# Side-chain requirements of a nanobody against a halobacterial nucleic acid-binding protein

The target is a nucleic acid-binding protein from Halobacteria, possibly a single domain of it. The site is a short helical stretch and loop beside several strands, where an aromatic ring lies among acidic and basic side chains. A binder here faces the problem of covering a nonpolar group while compensating its charged neighbours for the water they lose. Every structure and outcome below is a computed prediction, with binding judged by how a model rates the interface and never by experiment.

Target sequence: MSDAHREFLDAVEFSDPRYLCCPAGHGSLPPRSVCPVCGATDLTERPLSREGEIVTYTRTNVSMPAFAEDTPYVTAIADFGPVQLTGQIGGDDEGVTIGTTVTPDVARTETDGERVLVFRPV

Starting nanobody: QVQLQESGGGLVQAGGSLRLSCAASGRTLSDYAMGWFRQAPGKEREFVAAIGRGGGATYDADSVKGRFAISRDNAKNTVYLQMNSLKPEDTAVYYCAAGRALGRGGSAEDYDYWGQGTQVTVSS

Predicted starting complex, target first:
């Protein structure tokens, strides 16, 4: 797990996740030294929106033996405005649709106890 | 709605150890980030340590780094502060606090619920 990824998950646990924003308003997460859209180097840290919206999702019903305890699950992309994030749906995922409002949180996988980003429906 | 109660304070000689506990009732602590603060007589309340909701993230004040360790046991609805290598300047009332929407984890105004405090006195 990279230092930047660990730092992001730490910030989620404290309800203060951040992203880098260029002067033109393009966001990047994970953080980059230059804006991946326009190449600007004058980047500032901004708080991530407290809520995001699901823009796409996939249900995974088939598990490999090494990951059997982690399935089935729903993986989603959530739109937080300047950035989109990928994570799993945490908690009840039966009602998830495009447009569902979510908050980010951290959970641990059952297989190896690693921290992962989850989205909890509001 | 959360009631917090600290325990484990007392008198200890410099170089000694104490473990503070903070038990919660009313609601589970699993939705809260938790912190410890302390206040010596005549001084402002100061941050000691904070721990994130899942227990995977901690922050420590520089004055206690390497000596104190915050931890939590969500199944017991309890937060701990292990204090080692105690110094006379650690003498204070220690407060447990809980908050749902903390910023960078050090500001007292981010915490919604506070315990009554437990006295720690470190003699030279």
């Amino acid at each position: 797990m990279s230092d930047a990824h660990r730092e992001f998950l730490d910030a989620v646990e404290f309800s203060d996740p951040r992203y880098l924003c260029c002067p033109a308003g393009h966001g990047s997460l994970p953080p980059r030294s230059v804006c991946p859209v326009c190449g600007a180097t004058d980047l500032t840290e901004r708080p991530l929106s407290r809520e995001g919206e699901i823009v796409t999702y996939t249900r995974t019903n088939v598990s490999m033996p090494a990951f059997a305890e982690d399935t089935p699950y729903v993986t989603a992309i959530a739109d937080f405005g300047p950035v989109q994030l990928t994570g799993q749906i945490g908690g009840d995922d039966e009602g998830v649709t495009i447009g569902t409002t979510v908050t980010p949180d951290v959970a641990r996988t059952e297989t190896d106890g690693e921290r992962v980003l989850v989205f909890r429906p509001v | 709605q959360v009631q917090l109660q600290e325990s484990g304070g007392g008198l200890v000689q410099a170089g000694g150890s104490l473990r503070l506990s903070c038990a919660a009732s009313g609601r589970t602590l699993s939705d809260y980030a938790m912190g410890w603060f302390r206040q010596a007589p005549g001084k402002e309340r100061e941050f000691v340590a904070a721990i994130g909701r899942g227990g995977g993230a901690t922050y420590d004040a520089d004055s206690v780094k390497g000596r104190f360790a915050i931890s939590r046991d969500n199944a017991k609805n309890t937060v701990y502060l292990q204090m080692n290598s105690l110094k006379p300047e650690d003498t204070a009332v220690y407060y447990c606090a809980a908050g749902r929407a903390l910023g960078r984890g050090g500001s007292a105004e981010d915490y919604d619920y506070w315990g009554q405090g437990t006295q720690v006195t470190v003699s030279s």

Residues are numbered sequentially along each chain, without an antibody numbering scheme. At the start, the nanobody's Ala33 (CDR1), Ala50, Ala57 and Tyr59 (CDR2) and Leu102 (CDR3) lie against target Phe14. The backbone of its residues 53 to 57 hydrogen-bonds to target Glu13. Each step alters the parent sequence, meaning the best design so far, and is compared with it. All changes are in the nanobody.

Step 1. R53G/Y59S scores far below the parent sequence. In the parent, Arg53 forms a salt bridge with target Asp105 and hydrogen bonds with target Val12, Glu13 and Ser15, while Tyr59 rests against target Phe14. The variant loses both a charge and an aromatic ring, and the model cannot place it reliably. Either loss could be responsible, and the pair is discarded.

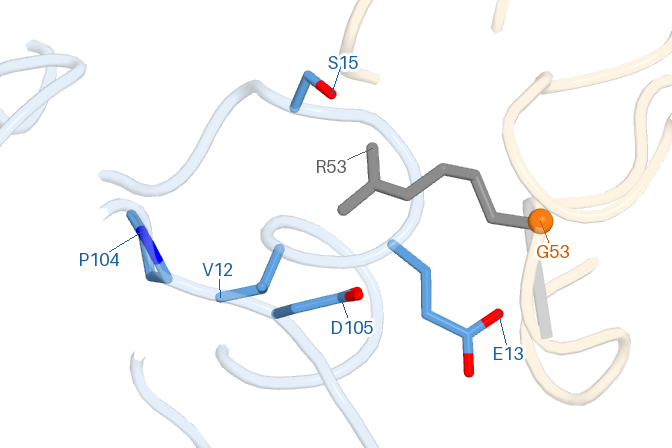
R53G, with the variant overlaid on the earlier pose near target Val12, Glu13, Ser15 and Asp105; in the close-ups the old side chain is gray, the new one orange and target residues blue. In every panel, a dashed line is a polar contact in that particular model; the text counts only contacts that most of the models share.

Step 2. With A33L, the nanobody is far less likely to bind, by the model. The methyl group of Ala33 in CDR1 touches target Phe14, whereas the leucine variant has no dependable docked position. Leucine is chemically suited to an aromatic partner, so the likely difficulty is that it needs more room than this spot offers.

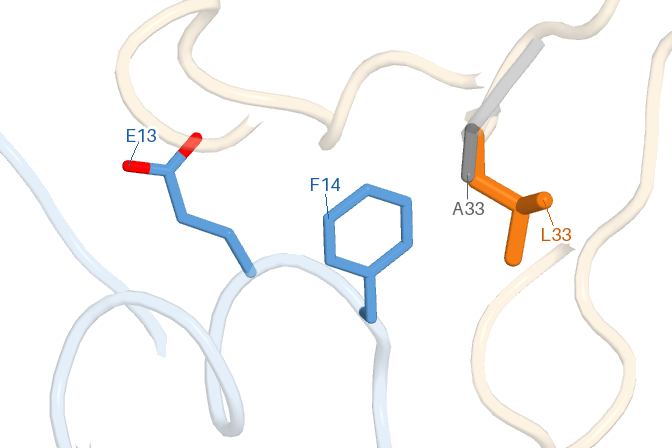
A33L beside target Glu13 and Phe14.

Step 3. R104L is far inferior by the score. The nanobody's Arg104, in CDR3, only grazes target Asp16, yet with leucine the predicted complex becomes uncertain. So faint a contact does not explain the size of the drop. Arginine may offer longer-range attraction to the acidic surface or support the shape of its own loop, and it stays.

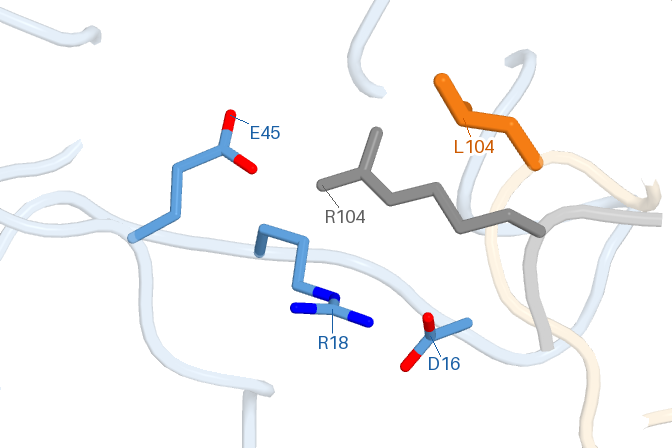
R104L with target Asp16, Arg18 and Glu45.

Step 4. A50S/G105E scores about level with the parent sequence. Ser50 in CDR2 lies against target Phe14 as alanine did, suggesting that another small side chain fits there. In CDR3, Gly105 brushes the same ring, while its glutamate replacement makes no lasting contact with the target. The pair brings no gain and is not carried forward.

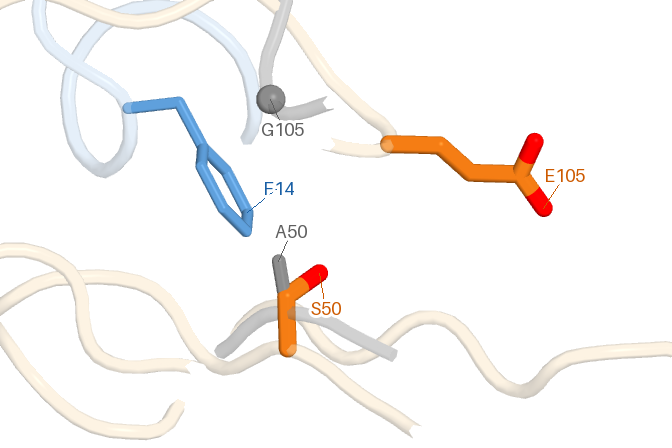
A50S/G105E around target Phe14.

Step 5. A33P scores above the parent sequence. Proline meets target Phe14, just as alanine did, so there is no new partner to account for the gain. Its compact ring may add nonpolar surface without the reach of leucine, and it may also stiffen CDR1. Pro33 joins the parent sequence.

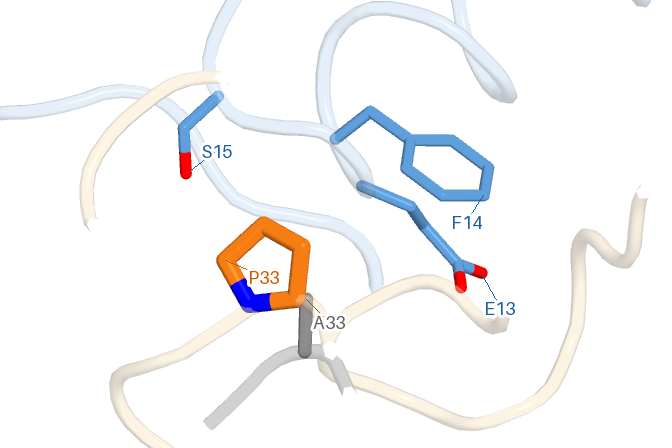
A33P near target Glu13, Phe14 and Ser15.

Step 6. The change R53M leaves the design far less likely to bind, by the model. In the parent, Arg53 lies along target Glu13 as well as making its hydrogen bonds and the salt bridge to target Asp105. Methionine keeps a long, flexible chain but has neither the charge nor the side-chain donors, and no trustworthy complex emerges. The guanidinium group therefore seems to matter more than length alone.

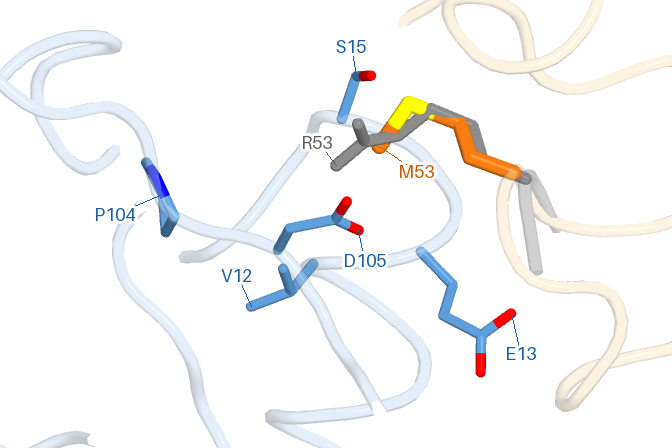
R53M among target Val12, Glu13, Ser15, Pro104 and Asp105.

Step 7. By the score, A101H is about equal to the parent sequence. Ala101 in CDR3 has only marginal contact with target Phe14, Ser15 and Arg50. Histidine reaches that arginine, resting against it and forming a hydrogen bond. The added contact brings no evident benefit, perhaps because partly desolvating a charged group costs as much as the bond returns. Alanine is retained.

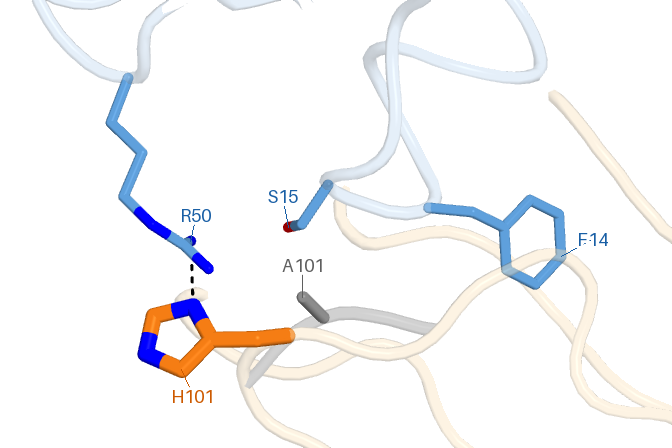
A101H with target Phe14, Ser15 and Arg50.

Step 8. G56Q scores below the parent sequence. Gly56 belongs to the run of CDR2 glycines whose backbone hydrogen-bonds to target Glu13, and with glutamine the model is unsure where the nanobody sits. Glycine can adopt backbone angles that are costly for other residues, so a side chain here may distort the turn.

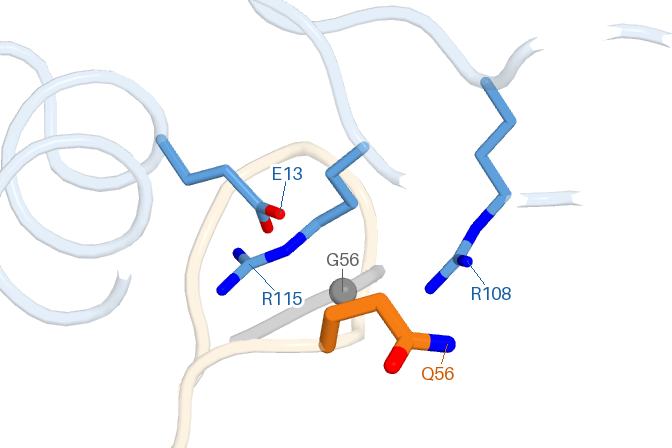
G56Q near target Glu13, Arg108 and Arg115.

Step 9. Under I51L the design is far inferior by the score. Ile51 in CDR2 makes only glancing contact with target Phe14, yet its isomer yields no reliable complex. The contacts do not account for this. One possibility is that the β-branched isoleucine supports the strand leading into the CDR2 turn.

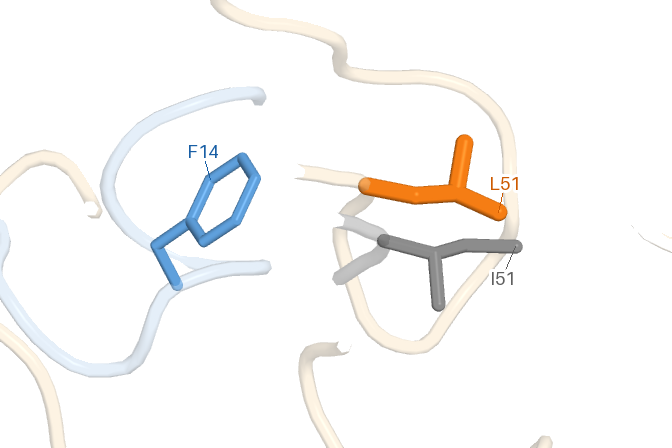
I51L beside target Phe14.

Step 10. R53S/G55H falls far below the parent sequence in score. Serine is too short and lacks the charge to reproduce the bridge from Arg53 to target Asp105. Histidine puts a ring at Gly55, whose backbone bonds to target Glu13. The variant has no well-defined placement. The earlier changes at position 53 suggest that losing arginine could be enough, so the effect of His55 remains unknown.

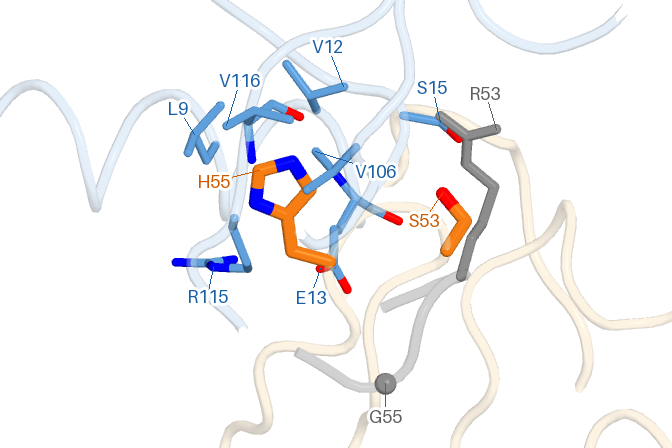
R53S/G55H overlaid on the earlier pose, with target Val12, Glu13, Ser15 and Arg115 among the residues drawn.

Step 11. The G52K variant is far less likely to bind, by the model. Gly52 in CDR2 just touches target Glu13 and Phe14, and the lysine variant cannot be docked with any certainty. A positive charge might seem apt beside a glutamate, but the loop probably passes too close to the target here to admit a long side chain.

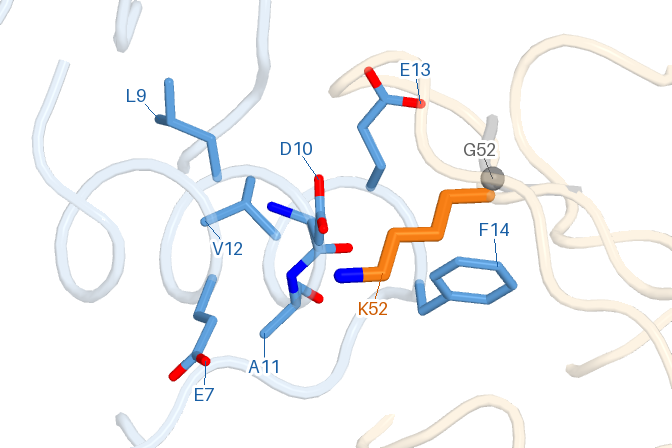
G52K overlaid on the earlier pose, with target Asp10, Val12, Glu13 and Phe14 among the residues drawn.

Step 12. G54R is superior by the score. Gly54 in CDR2 contributes a backbone hydrogen bond to target Glu13. Arginine preserves it, lays its side chain along that glutamate and forms a salt bridge with target Asp105, while Arg53 gains a hydrogen bond to the Glu13 backbone. This position apparently has room for a side chain and points it toward acidic partners. Arg54 enters the parent sequence alongside Pro33.

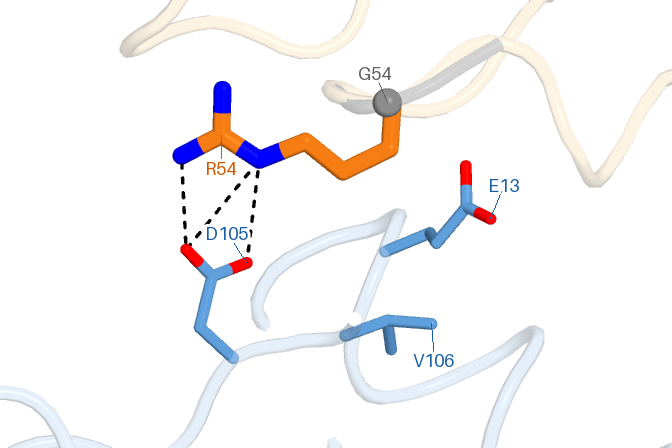
G54R with target Glu13, Asp105 and Val106.

Step 13. G56A proves inferior by the score. Alanine keeps the backbone hydrogen bond that Gly56 makes to target Glu13 and adds contact with target Arg115, so no lost interaction explains the decline. Since both a methyl group and a glutamine are disfavoured, the turn probably prefers glycine for conformational reasons.

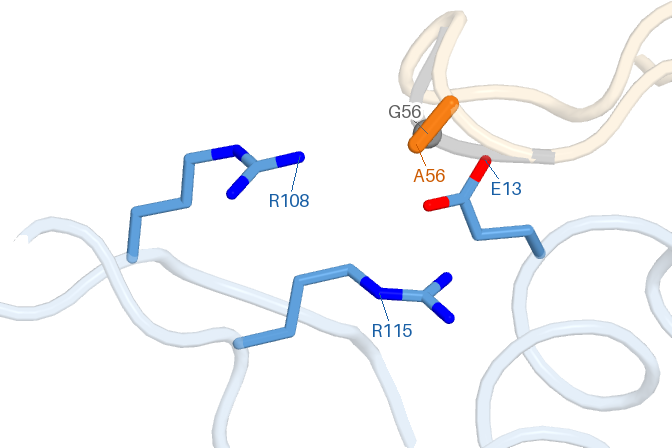
G56A near target Glu13, Arg108 and Arg115.

Step 14. A101S/L102V scores far above the parent sequence. Where Ala101 hardly reaches the target, serine hydrogen-bonds to target Asp16 and to the backbone of target Ser15. Val102, like the leucine before it, lies against target Phe14 and shares a backbone hydrogen bond with it. Arg53 also exchanges its extra bond to the Glu13 backbone for one to the backbone of target Pro104. A short hydroxyl suits the nearby carboxylate, and β-branched valine may steady CDR3, but neither change is tested alone. Both are carried forward.

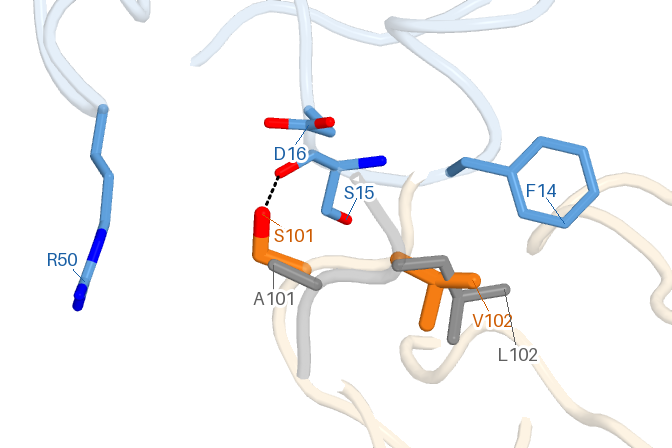
A101S/L102V with target Phe14, Ser15, Asp16 and Arg50.

Step 15. By the model, G52Y makes binding far less likely. The light contact of Gly52 with target Glu13 and Phe14 gives way to a complex that cannot be reliably modelled. Tyrosine and lysine differ greatly in chemistry but fare alike, which points to bulk as the common problem.

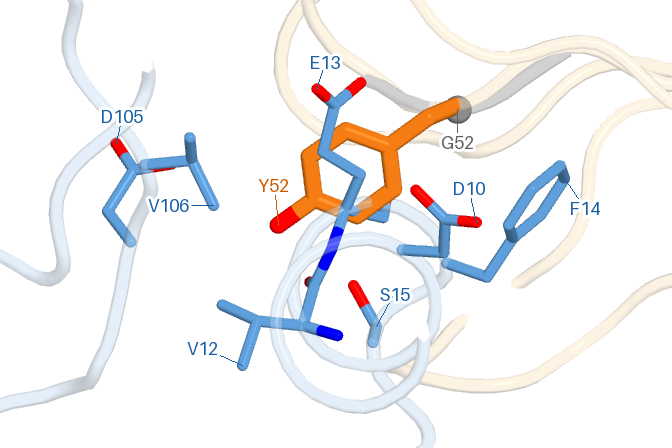
G52Y overlaid on the earlier pose, with target Val12, Glu13, Phe14 and Asp105 among the residues drawn.

Step 16. R53G, now on its own, scores far below the parent sequence. It removes the side chain that bridges to target Asp105 within a network of hydrogen bonds to target Val12, Glu13, Ser15 and Pro104, and the model again finds no convincing arrangement. Arg54 also pairs with Asp105 in the parent but does not compensate. This suggests that Arg53 supplies a particular bonding geometry as well as a charge.

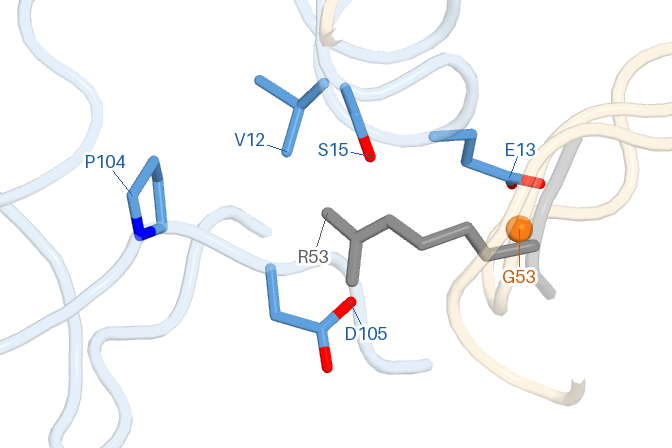
R53G overlaid on the earlier pose beside target Val12, Glu13, Ser15, Pro104 and Asp105.

Step 17. With Y59W the design is inferior by the score. Tyr59 in CDR2 rests against target Phe14, whereas tryptophan holds no consistent contact with the target. Elsewhere, Ser101 settles against target Ser15, and Arg53 trades its bond to the backbone of target Pro104 for one to that of Glu13. The larger indole seems unable to take the place of the tyrosine ring, and Tyr59 is kept.

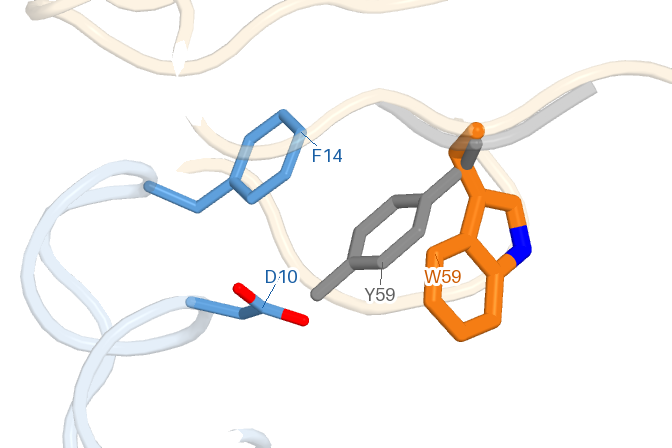
Y59W with target Asp10 and Phe14.

The best design overall is that of step 14, which carries A33P/G54R/A101S/L102V. It scores far above the starting nanobody, and its interface is predicted with confidence.

Final nanobody: QVQLQESGGGLVQAGGSLRLSCAASGRTLSDYPMGWFRQAPGKEREFVAAIGRRGGATYDADSVKGRFAISRDNAKNTVYLQMNSLKPEDTAVYYCAAGRSVGRGGSAEDYDYWGQGTQVTVSS

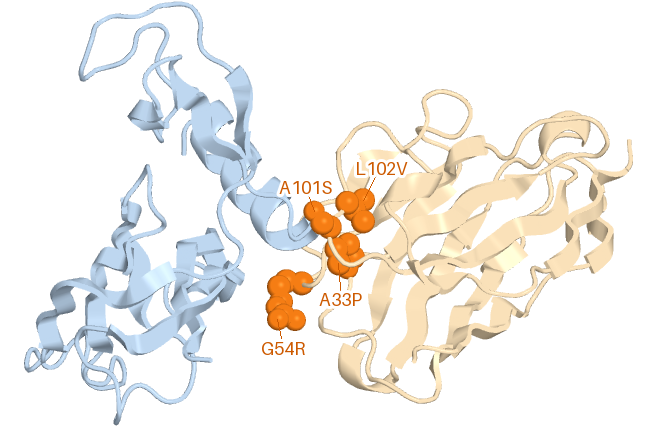
The whole final complex, with the target in pale blue, the nanobody in pale orange and the side chains that differ from the start as orange spheres.

The predictions favor a binder that encloses target Phe14 with closely fitted side chains: proline at nanobody position 33, small residues at 50 and 57, tyrosine at 59 and valine at 102. For target Glu13 and Asp105, they favor a CDR2 turn that offers backbone hydrogen bonds and carries arginines at 53 and 54. Arg53 tolerates none of the replacements tried, and Arg54 is preferred despite lying near the like charge of target Arg120. At target Ser15 and Asp16, the favored partner is a small hydroxyl at 101, assessed only together with Val102.

The predictions disfavor bulk at Gly52, side chains at Gly56, leucine at 33 and tryptophan at 59. They also argue for keeping the nanobody's Ile51 and Arg104, where leucine is predicted to be very costly even though both residues have little direct contact with the target.